User: How can a small protein grip a surface where oily side chains lie among charged ones, covering the first kind without stranding the second? My target is muconolactone delta-isomerase from Sphingomonadaceae, and my binder has 88 residues.

Target sequence: MDFMVEMEIGVPPDLDAETLADLTRRERERAVEIFEAGDFFQQVWVVPGQRSRIMICSAADAKELHETFQSLPAFPWCRFKVSPLIGQAPGAPICPVD

Starting binder: GTFEYDKKERVVVLRFKLKKSKLTVIVKFSESMSEKLVRHAVEGIRELYEKVEEMIKKGKSDEYIYRSVQVEMGFMLQIQNATVRLEN

Computed backbone of the complex, before any changes:
Amino acid sequence: MDFMVEMEIGVPPDLDAETLADLTRRERERAVEIFEAGDFFQQVWVVPGQRSRIMICSAADAKELHETFQSLPAFPWCRFKVSPLIGQAPGAPICPVD
Amino acid sequence: GTFEYDKKERVVVLRFKLKKSKLTVIVKFSESMSEKLVRHAVEGIRELYEKVEEMIKKGKSDEYIYRSVQVEMGFMLQIQNATVRLEN
């Protein structure tokens, strides 16, 4: 099951550089584990000029999606907007034309 | 591959070349003004570059490597925005 996820990241602005670096290291390590474990992260885009990401994620259900994000160290400072995706009729491919 | 700090744009820039397509992946992200945060961001980029070199040695596809970079850049909390681009 596919989901479009908008993730806003708002770590406390008064975190010192060392604490933020450690949190970032732990966040990256967990994200890599998720990436390597399967196909959860289908697409990840950083939105220029915003503190947000747009992602296409694949999970069995919304519970698995939630638990996966909850495992990220920065979860307490993230806001998520989730849009479950349902496939439309086959035979209308999205072809990247360039 | 290389990485550097661009003072004019206040971004860290990482460049590495994909083996099969010969495209260059360019990763830019904005940094805080903090000197300590800049140092930690540069170290994080160096680590990412080393991971890319290992993935190349292991024969990972260019697509896999690009997606891995996208994921790691998406979770670099020191920088509140970043871009990943491909250039010929």

Expert: It has to match both shape and polarity. Everything said here about binding comes from computed structures, not measurements. Each trial makes substitutions in the template, meaning the best binder so far.

User: What does Phe75Trp do?

Expert: Phe75, on the binder's second helix, sits among target Met7, Glu27, Ala31, Phe41, Met55 and Leu72. The variant is predicted to bind far more weakly. It has no reliable placement, perhaps because the larger ring overfills this pocket.

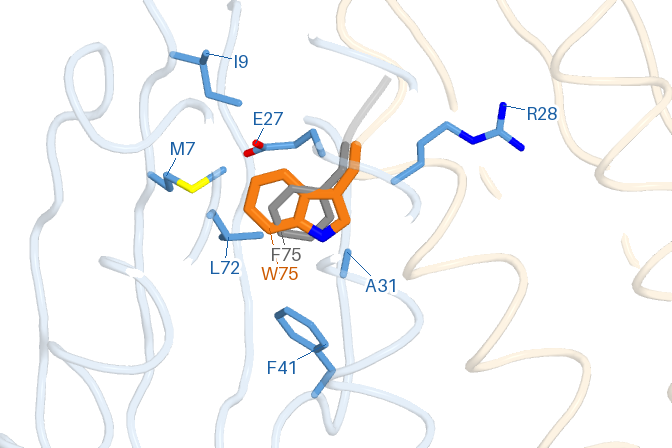
Phe75Trp near target Met7, Phe41 and Leu72, with the old side chain gray, the new orange and target residues blue. Here and below, any dashes link polar atoms that lie close in one sampled model; the text counts only contacts that most of the models share.

User: And Gly44Asp, Gln70Phe and Gly74Tyr together?

Expert: The backbones of Gly44 and Gly74 hydrogen-bond to target Arg28 and Arg53 respectively, and Gln70 to the backbone of target Val44. The modelled interface deteriorates. Both new rings touch Val44 and the Arg53 bond survives, but the other hydrogen bonds disappear, which may outweigh the added packing.

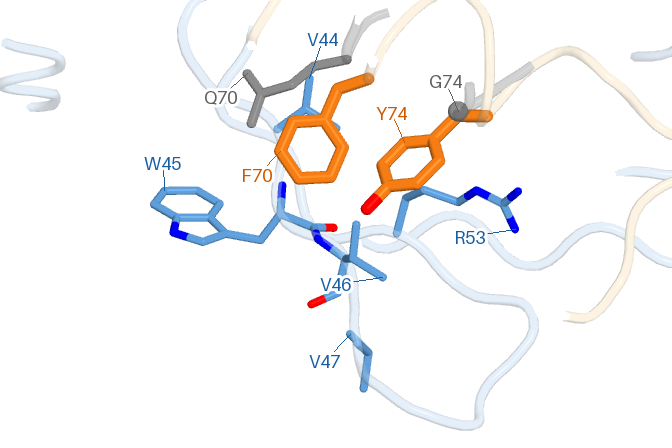
Gly74Tyr and Gln70Phe beside target Val44, Val46 and Arg53.

User: What about Asn81Asp?

Expert: Asn81, on a strand, grazes target Gly49 and Gln50. Predicted binding is essentially unchanged. Aspartate only brushes Gly49, so its charge probably stays in water.

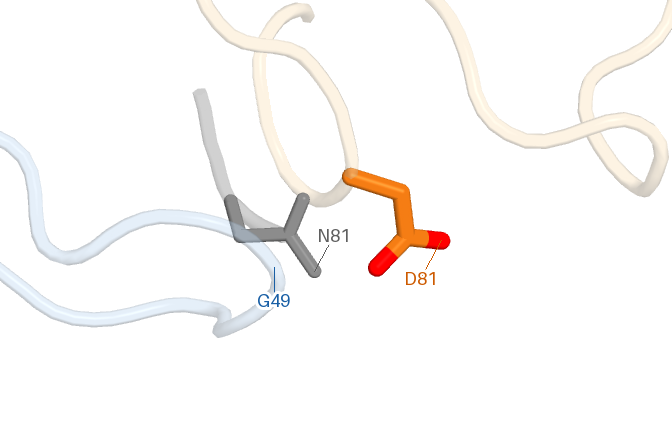
Asn81Asp near target Gly49, with the old binder overlaid on the new pose.

User: How do Leu48Arg, Gly74Lys and Phe75His fare?

Expert: Leu48 skims target Arg28, Gly74 bonds to target Arg53, and Phe75 fills the pocket. The modelled interface deteriorates sharply, leaving no dependable pose. Positive charges near arginines and a polar ring in the pocket are all plausible causes.

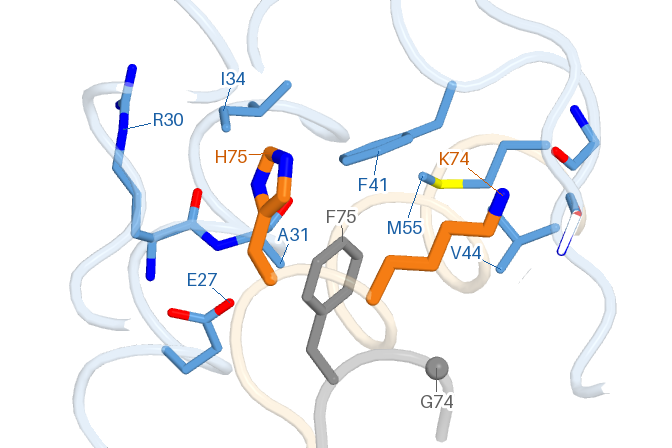
Phe75His and Gly74Lys overlaid on the template's pose, near target Glu27, Phe41 and Val44.

User: What happens with Met76Arg?

Expert: Met76, in the loop after the second helix, rests against target Arg28. This variant is predicted to bind far more tightly and becomes the template. Arg76 lies against target Thr24 and Arg28, and its backbone bonds to target Arg53. Binder Gln70 and Glu72 gain packing, while binder Gly44 and Glu47 lose their bonds to Arg28. A better-seated loop may explain the gain despite the neighbouring positive charges.

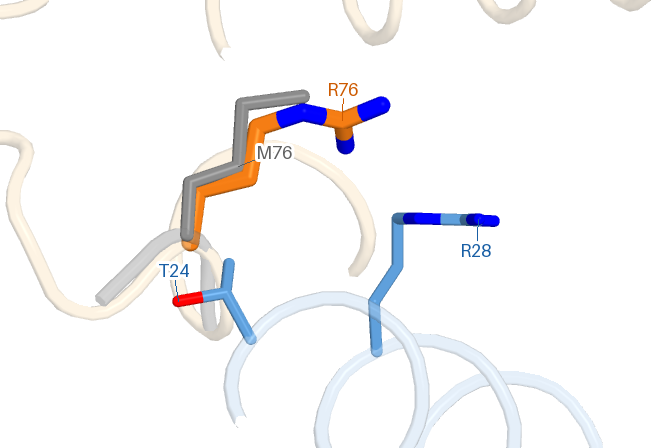
Met76Arg beside target Thr24 and Arg28.

User: Does Lys36Glu matter?

Expert: Lys36, on the first helix, touches target Ala17. The modelled interface holds steady. Glutamate keeps that contact, and water probably screens its charge from nearby target Glu18.

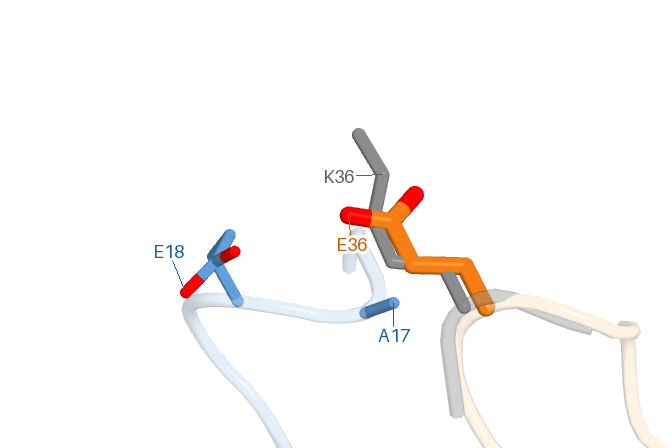
Lys36Glu beside target Ala17 and Glu18.

User: And Lys36Glu combined with Lys51Arg and Gln78Met?

Expert: Lys36 touches target Ala17, Lys51 grazes target Val32, and Gln78 meets target Leu20 while hydrogen-bonding to target Arg51. The combination is predicted to bind more weakly. Met78 touches that arginine without bonding, the binder's new Arg51 approaches target Arg28, and binder Gln70 loses its bond to target Gln43. Lost bonds and repulsion may outweigh a restored salt bridge between binder Glu47 and Arg28.

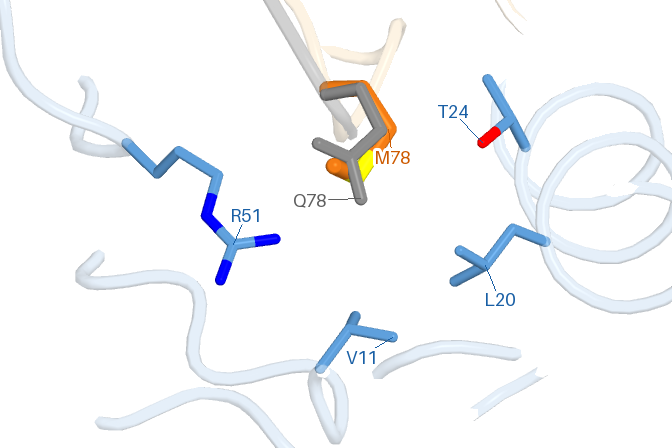
Gln78Met near target Leu20, Thr24 and Arg51.

User: What follows from Arg67Gln, Gly74Asn and Ala82Met?

Expert: Arg67 leans on target Phe35 and bonds to the backbone of target Phe41, Gly74 bonds to target Arg53, and Ala82 touches target Val46. The design is predicted to bind much more weakly. No trustworthy pose emerges, so contacts cannot identify the cause.

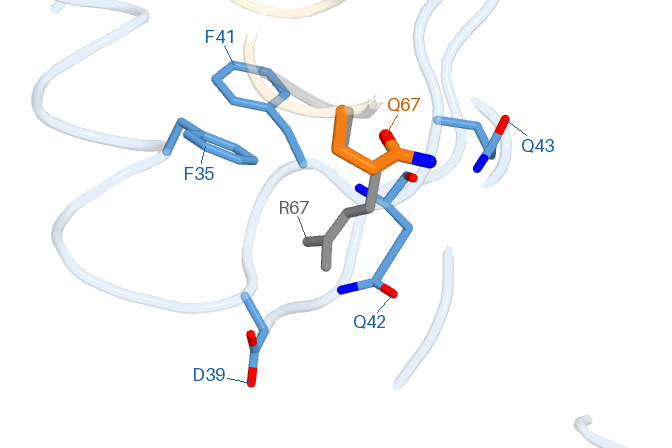
Arg67Gln overlaid on the template's pose, near target Phe35, Asp39 and Phe41.

User: What about Glu31Lys, Lys51Glu and Glu72Gln?

Expert: Glu31 has no lasting contact, Lys51 grazes target Val32, and Glu72 packs against target Val32 and Arg28, forming a salt bridge with the latter. Predicted binding stays about level. Gln72 hydrogen-bonds to Arg28 and Glu51 takes over the salt bridge, suggesting compensation.

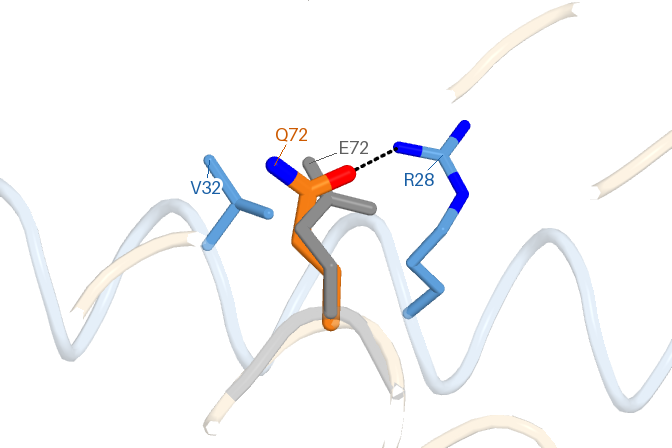
Glu72Gln beside target Arg28 and Val32.

User: And Val71Ala alone?

Expert: Val71 nestles against target Ala31, Phe35 and Phe41. The modelled interface deteriorates greatly, with no settled placement. Alanine is probably too short to fill this hydrophobic patch.

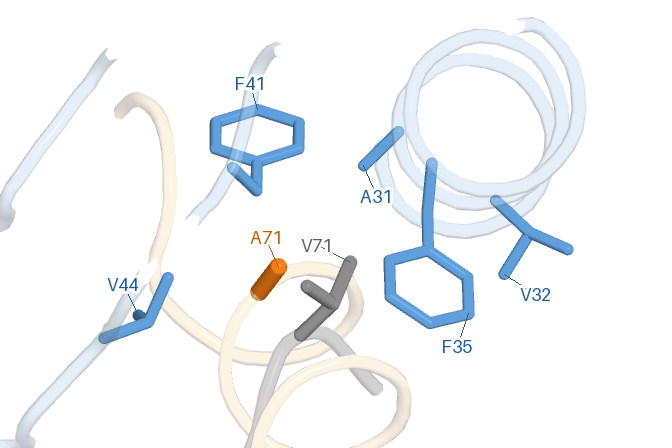
Val71Ala overlaid on the template's pose, near target Ala31, Phe35 and Phe41.

User: How does Leu37Glu compare?

Expert: Leu37 lies against target Ala17 and Leu20. The modelled interface is about as good as before. Glutamate only brushes them, so this packing apparently contributes little.

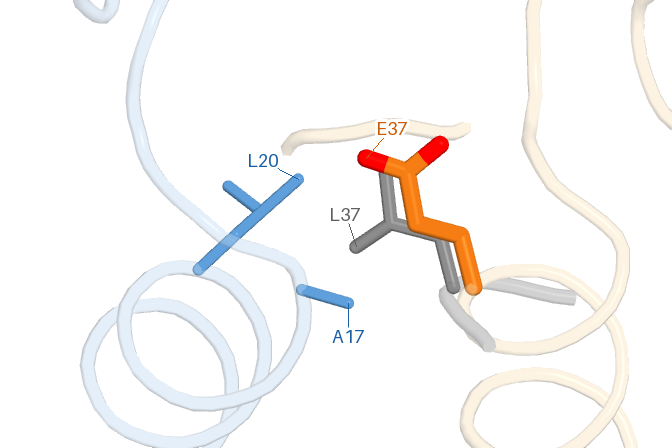
Leu37Glu beside target Ala17 and Leu20.

User: What do Tyr66Asn, Val71Ile and Phe75Met do?

Expert: Tyr66 skims target Gln43 and Trp45, while Val71 and Phe75 both meet target Ala31 and Phe41. This variant is predicted to bind far more weakly and lacks a reliable pose. Isoleucine and methionine remain oily, so shape may matter, though the trial isolates no substitution.

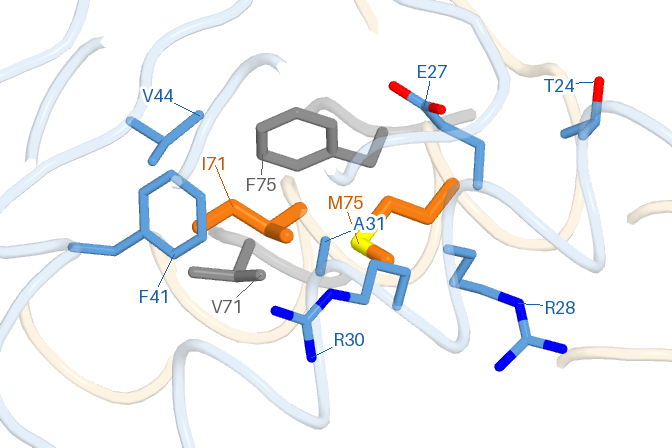
Phe75Met and Val71Ile overlaid on the template's pose, near target Glu27, Ala31 and Phe41.

User: And Glu47Gln, Tyr64Arg and Leu77Phe?

Expert: Glu47 grazes target Arg28, Tyr64 rests on target Phe35, and Leu77 tucks among target Ile9, Leu23, Thr24, Glu27 and Ala74. The modelled interface deteriorates severely, and the binder's position becomes uncertain. Crowding at position 77 or lost aromatic packing at 64 could be responsible.

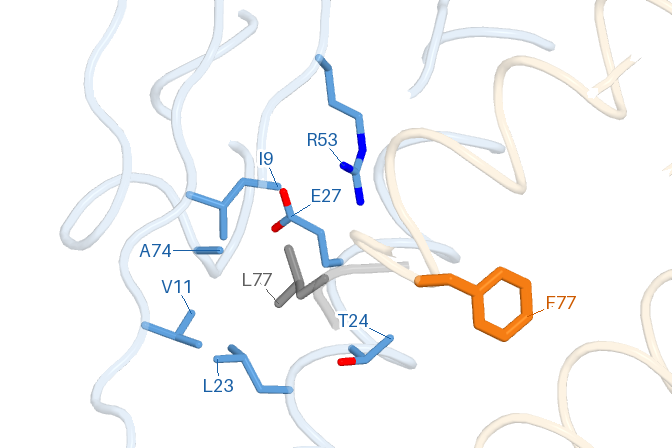
Leu77Phe overlaid on the template's pose, near target Ile9, Leu23 and Ala74.

User: What happens with Leu77Gln, Gln78Pro and Ala82Val?

Expert: Leu77 occupies that same hollow, Gln78 contacts target Leu20 and Arg51, and Ala82 touches target Val46. The design is predicted to bind much more weakly. Gln77 retains only target Ile9, Pro78 meets target Thr24 instead of its old partners, and Val82 keeps Val46. A poorly filled hollow and a stiffened loop are likely contributors.

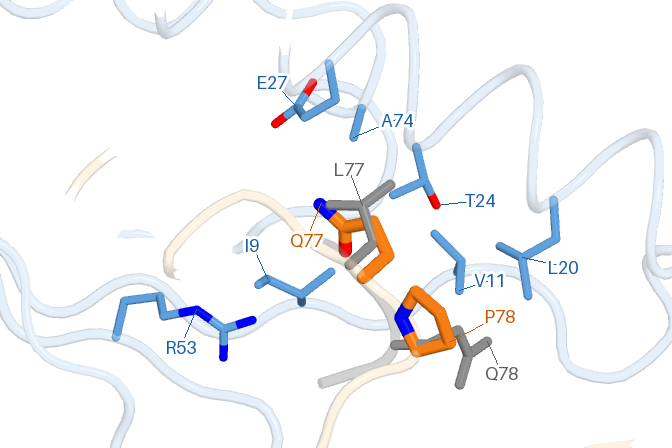
Leu77Gln and Gln78Pro near target Ile9, Leu20 and Thr24.

User: What about Ser68Phe?

Expert: Ser68 touches target Phe35. Predicted binding hardly moves. The ring also reaches target Val32, and binder Gln80 picks up target Gly49, so there seems to be room but little reward for filling it.

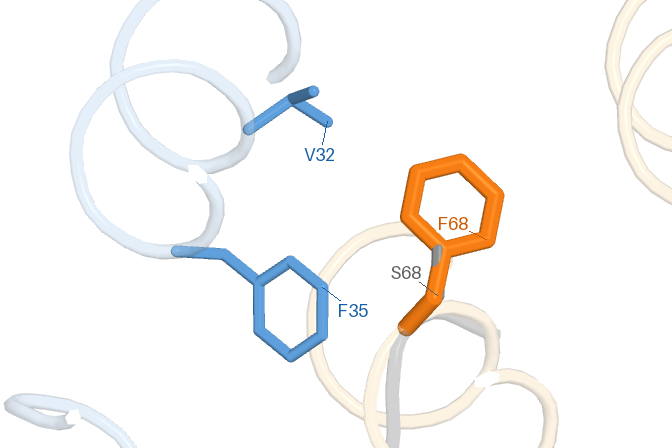
Ser68Phe beside target Val32 and Phe35.

User: How do His40Ser, Ser68Arg and Phe75Gln fare?

Expert: His40 meets target Ala21, Ser68 meets target Phe35, and Phe75 occupies its pocket. The modelled interface deteriorates sharply. Ser40 loses steady contact and Gln75 keeps only target Glu27 and Ala31. Arg68 forms a salt bridge with target Glu36, but that probably cannot repay the lost hydrophobic packing.

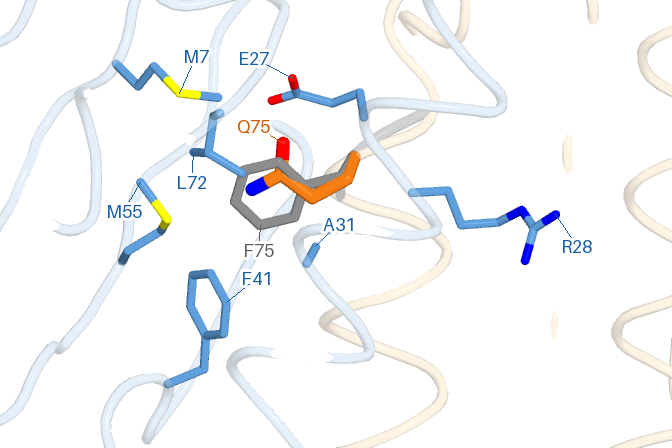
Phe75Gln near target Met7, Glu27, Ala31 and Phe41.

User: And Glu35Asp, Ser68Phe and Arg76Asn?

Expert: Binder Glu35 has no lasting contact, Ser68 touches target Phe35, and Arg76 lies against target Thr24 and Arg28. This variant is predicted to bind more tightly, and all three substitutions enter the template. Asp35 still lacks a steady partner, Phe68 covers target Val32 and Phe35, and Asn76 keeps arginine's packing and backbone bond to target Arg53. Binder Gly44 regains its bond to Arg28. Since Ser68Phe alone changes little, relief of repulsion at 76 is a reasonable inference, though not separately tested.

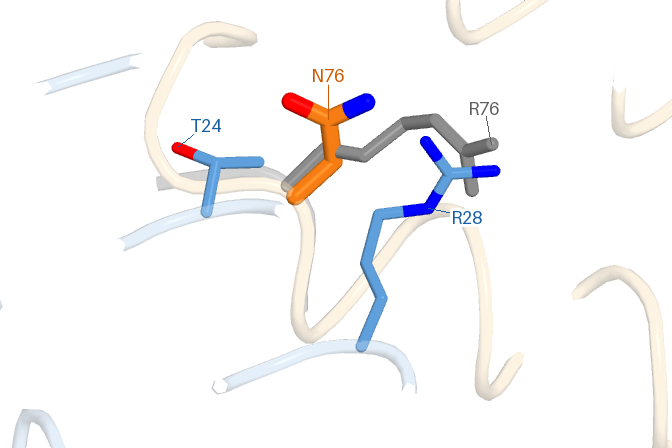
Arg76Asn beside target Thr24 and Arg28.

User: What does Lys36Ala do?

Expert: In this template, Lys36 touches target Ala17 and forms a salt bridge with target Glu18. The modelled interface is about equally good. Alanine merely grazes Ala17, suggesting that the bridge adds little.

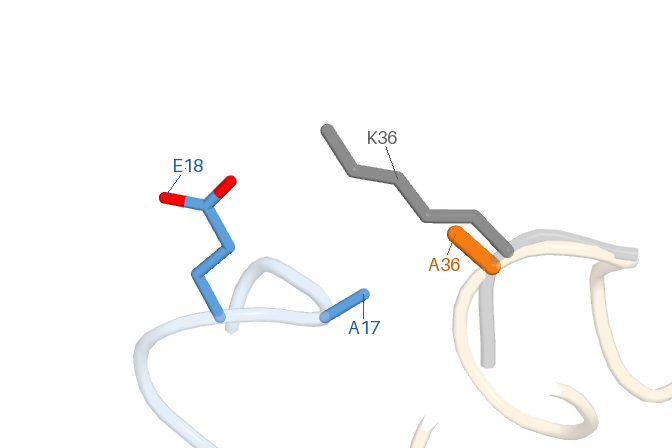
Lys36Ala beside target Ala17 and Glu18.

User: Which design is best overall?

Expert: The one carrying Glu35Asp, Ser68Phe and Met76Asn relative to the start. It is predicted to bind far more tightly than the starting binder, with a confidently modelled interface.

Final binder: GTFEYDKKERVVVLRFKLKKSKLTVIVKFSESMSDKLVRHAVEGIRELYEKVEEMIKKGKSDEYIYRFVQVEMGFNLQIQNATVRLEN

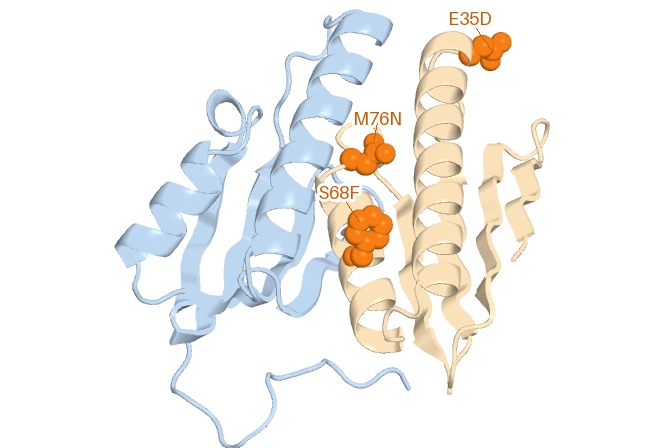
The whole final complex, with the target pale blue, the binder pale orange and side chains differing from the start as orange spheres.

User: So what does this target want from a binder?

Expert: The predictions favor closely fitted hydrophobic side chains: binder Val71 against target Ala31, Phe35 and Phe41, Phe75 in the pocket lined by target Met7, Met55 and Leu72, and Leu77 beside target Ile9 and Leu23. Single substitutions support the first two, while the evidence for Leu77 comes from combinations.

Around this core they favor polar residues. Binder position 76 does best with asparagine in the combinations tried, its backbone bonded to target Arg53. Binder Arg67 and Gln70 bond to the target's backbone, and Glu72 pairs with target Arg28. Binder positions 36, 37, 68 and 81 tolerate the single changes tried.

The predictions argue against shrinking Val71, enlarging Phe75 or Leu77, or making either of those two polar. Less certainly, they also favor keeping binder Gly74 and Gln78, and avoiding extra positive charge beside target Arg28 where a neutral polar side chain can make the same contacts.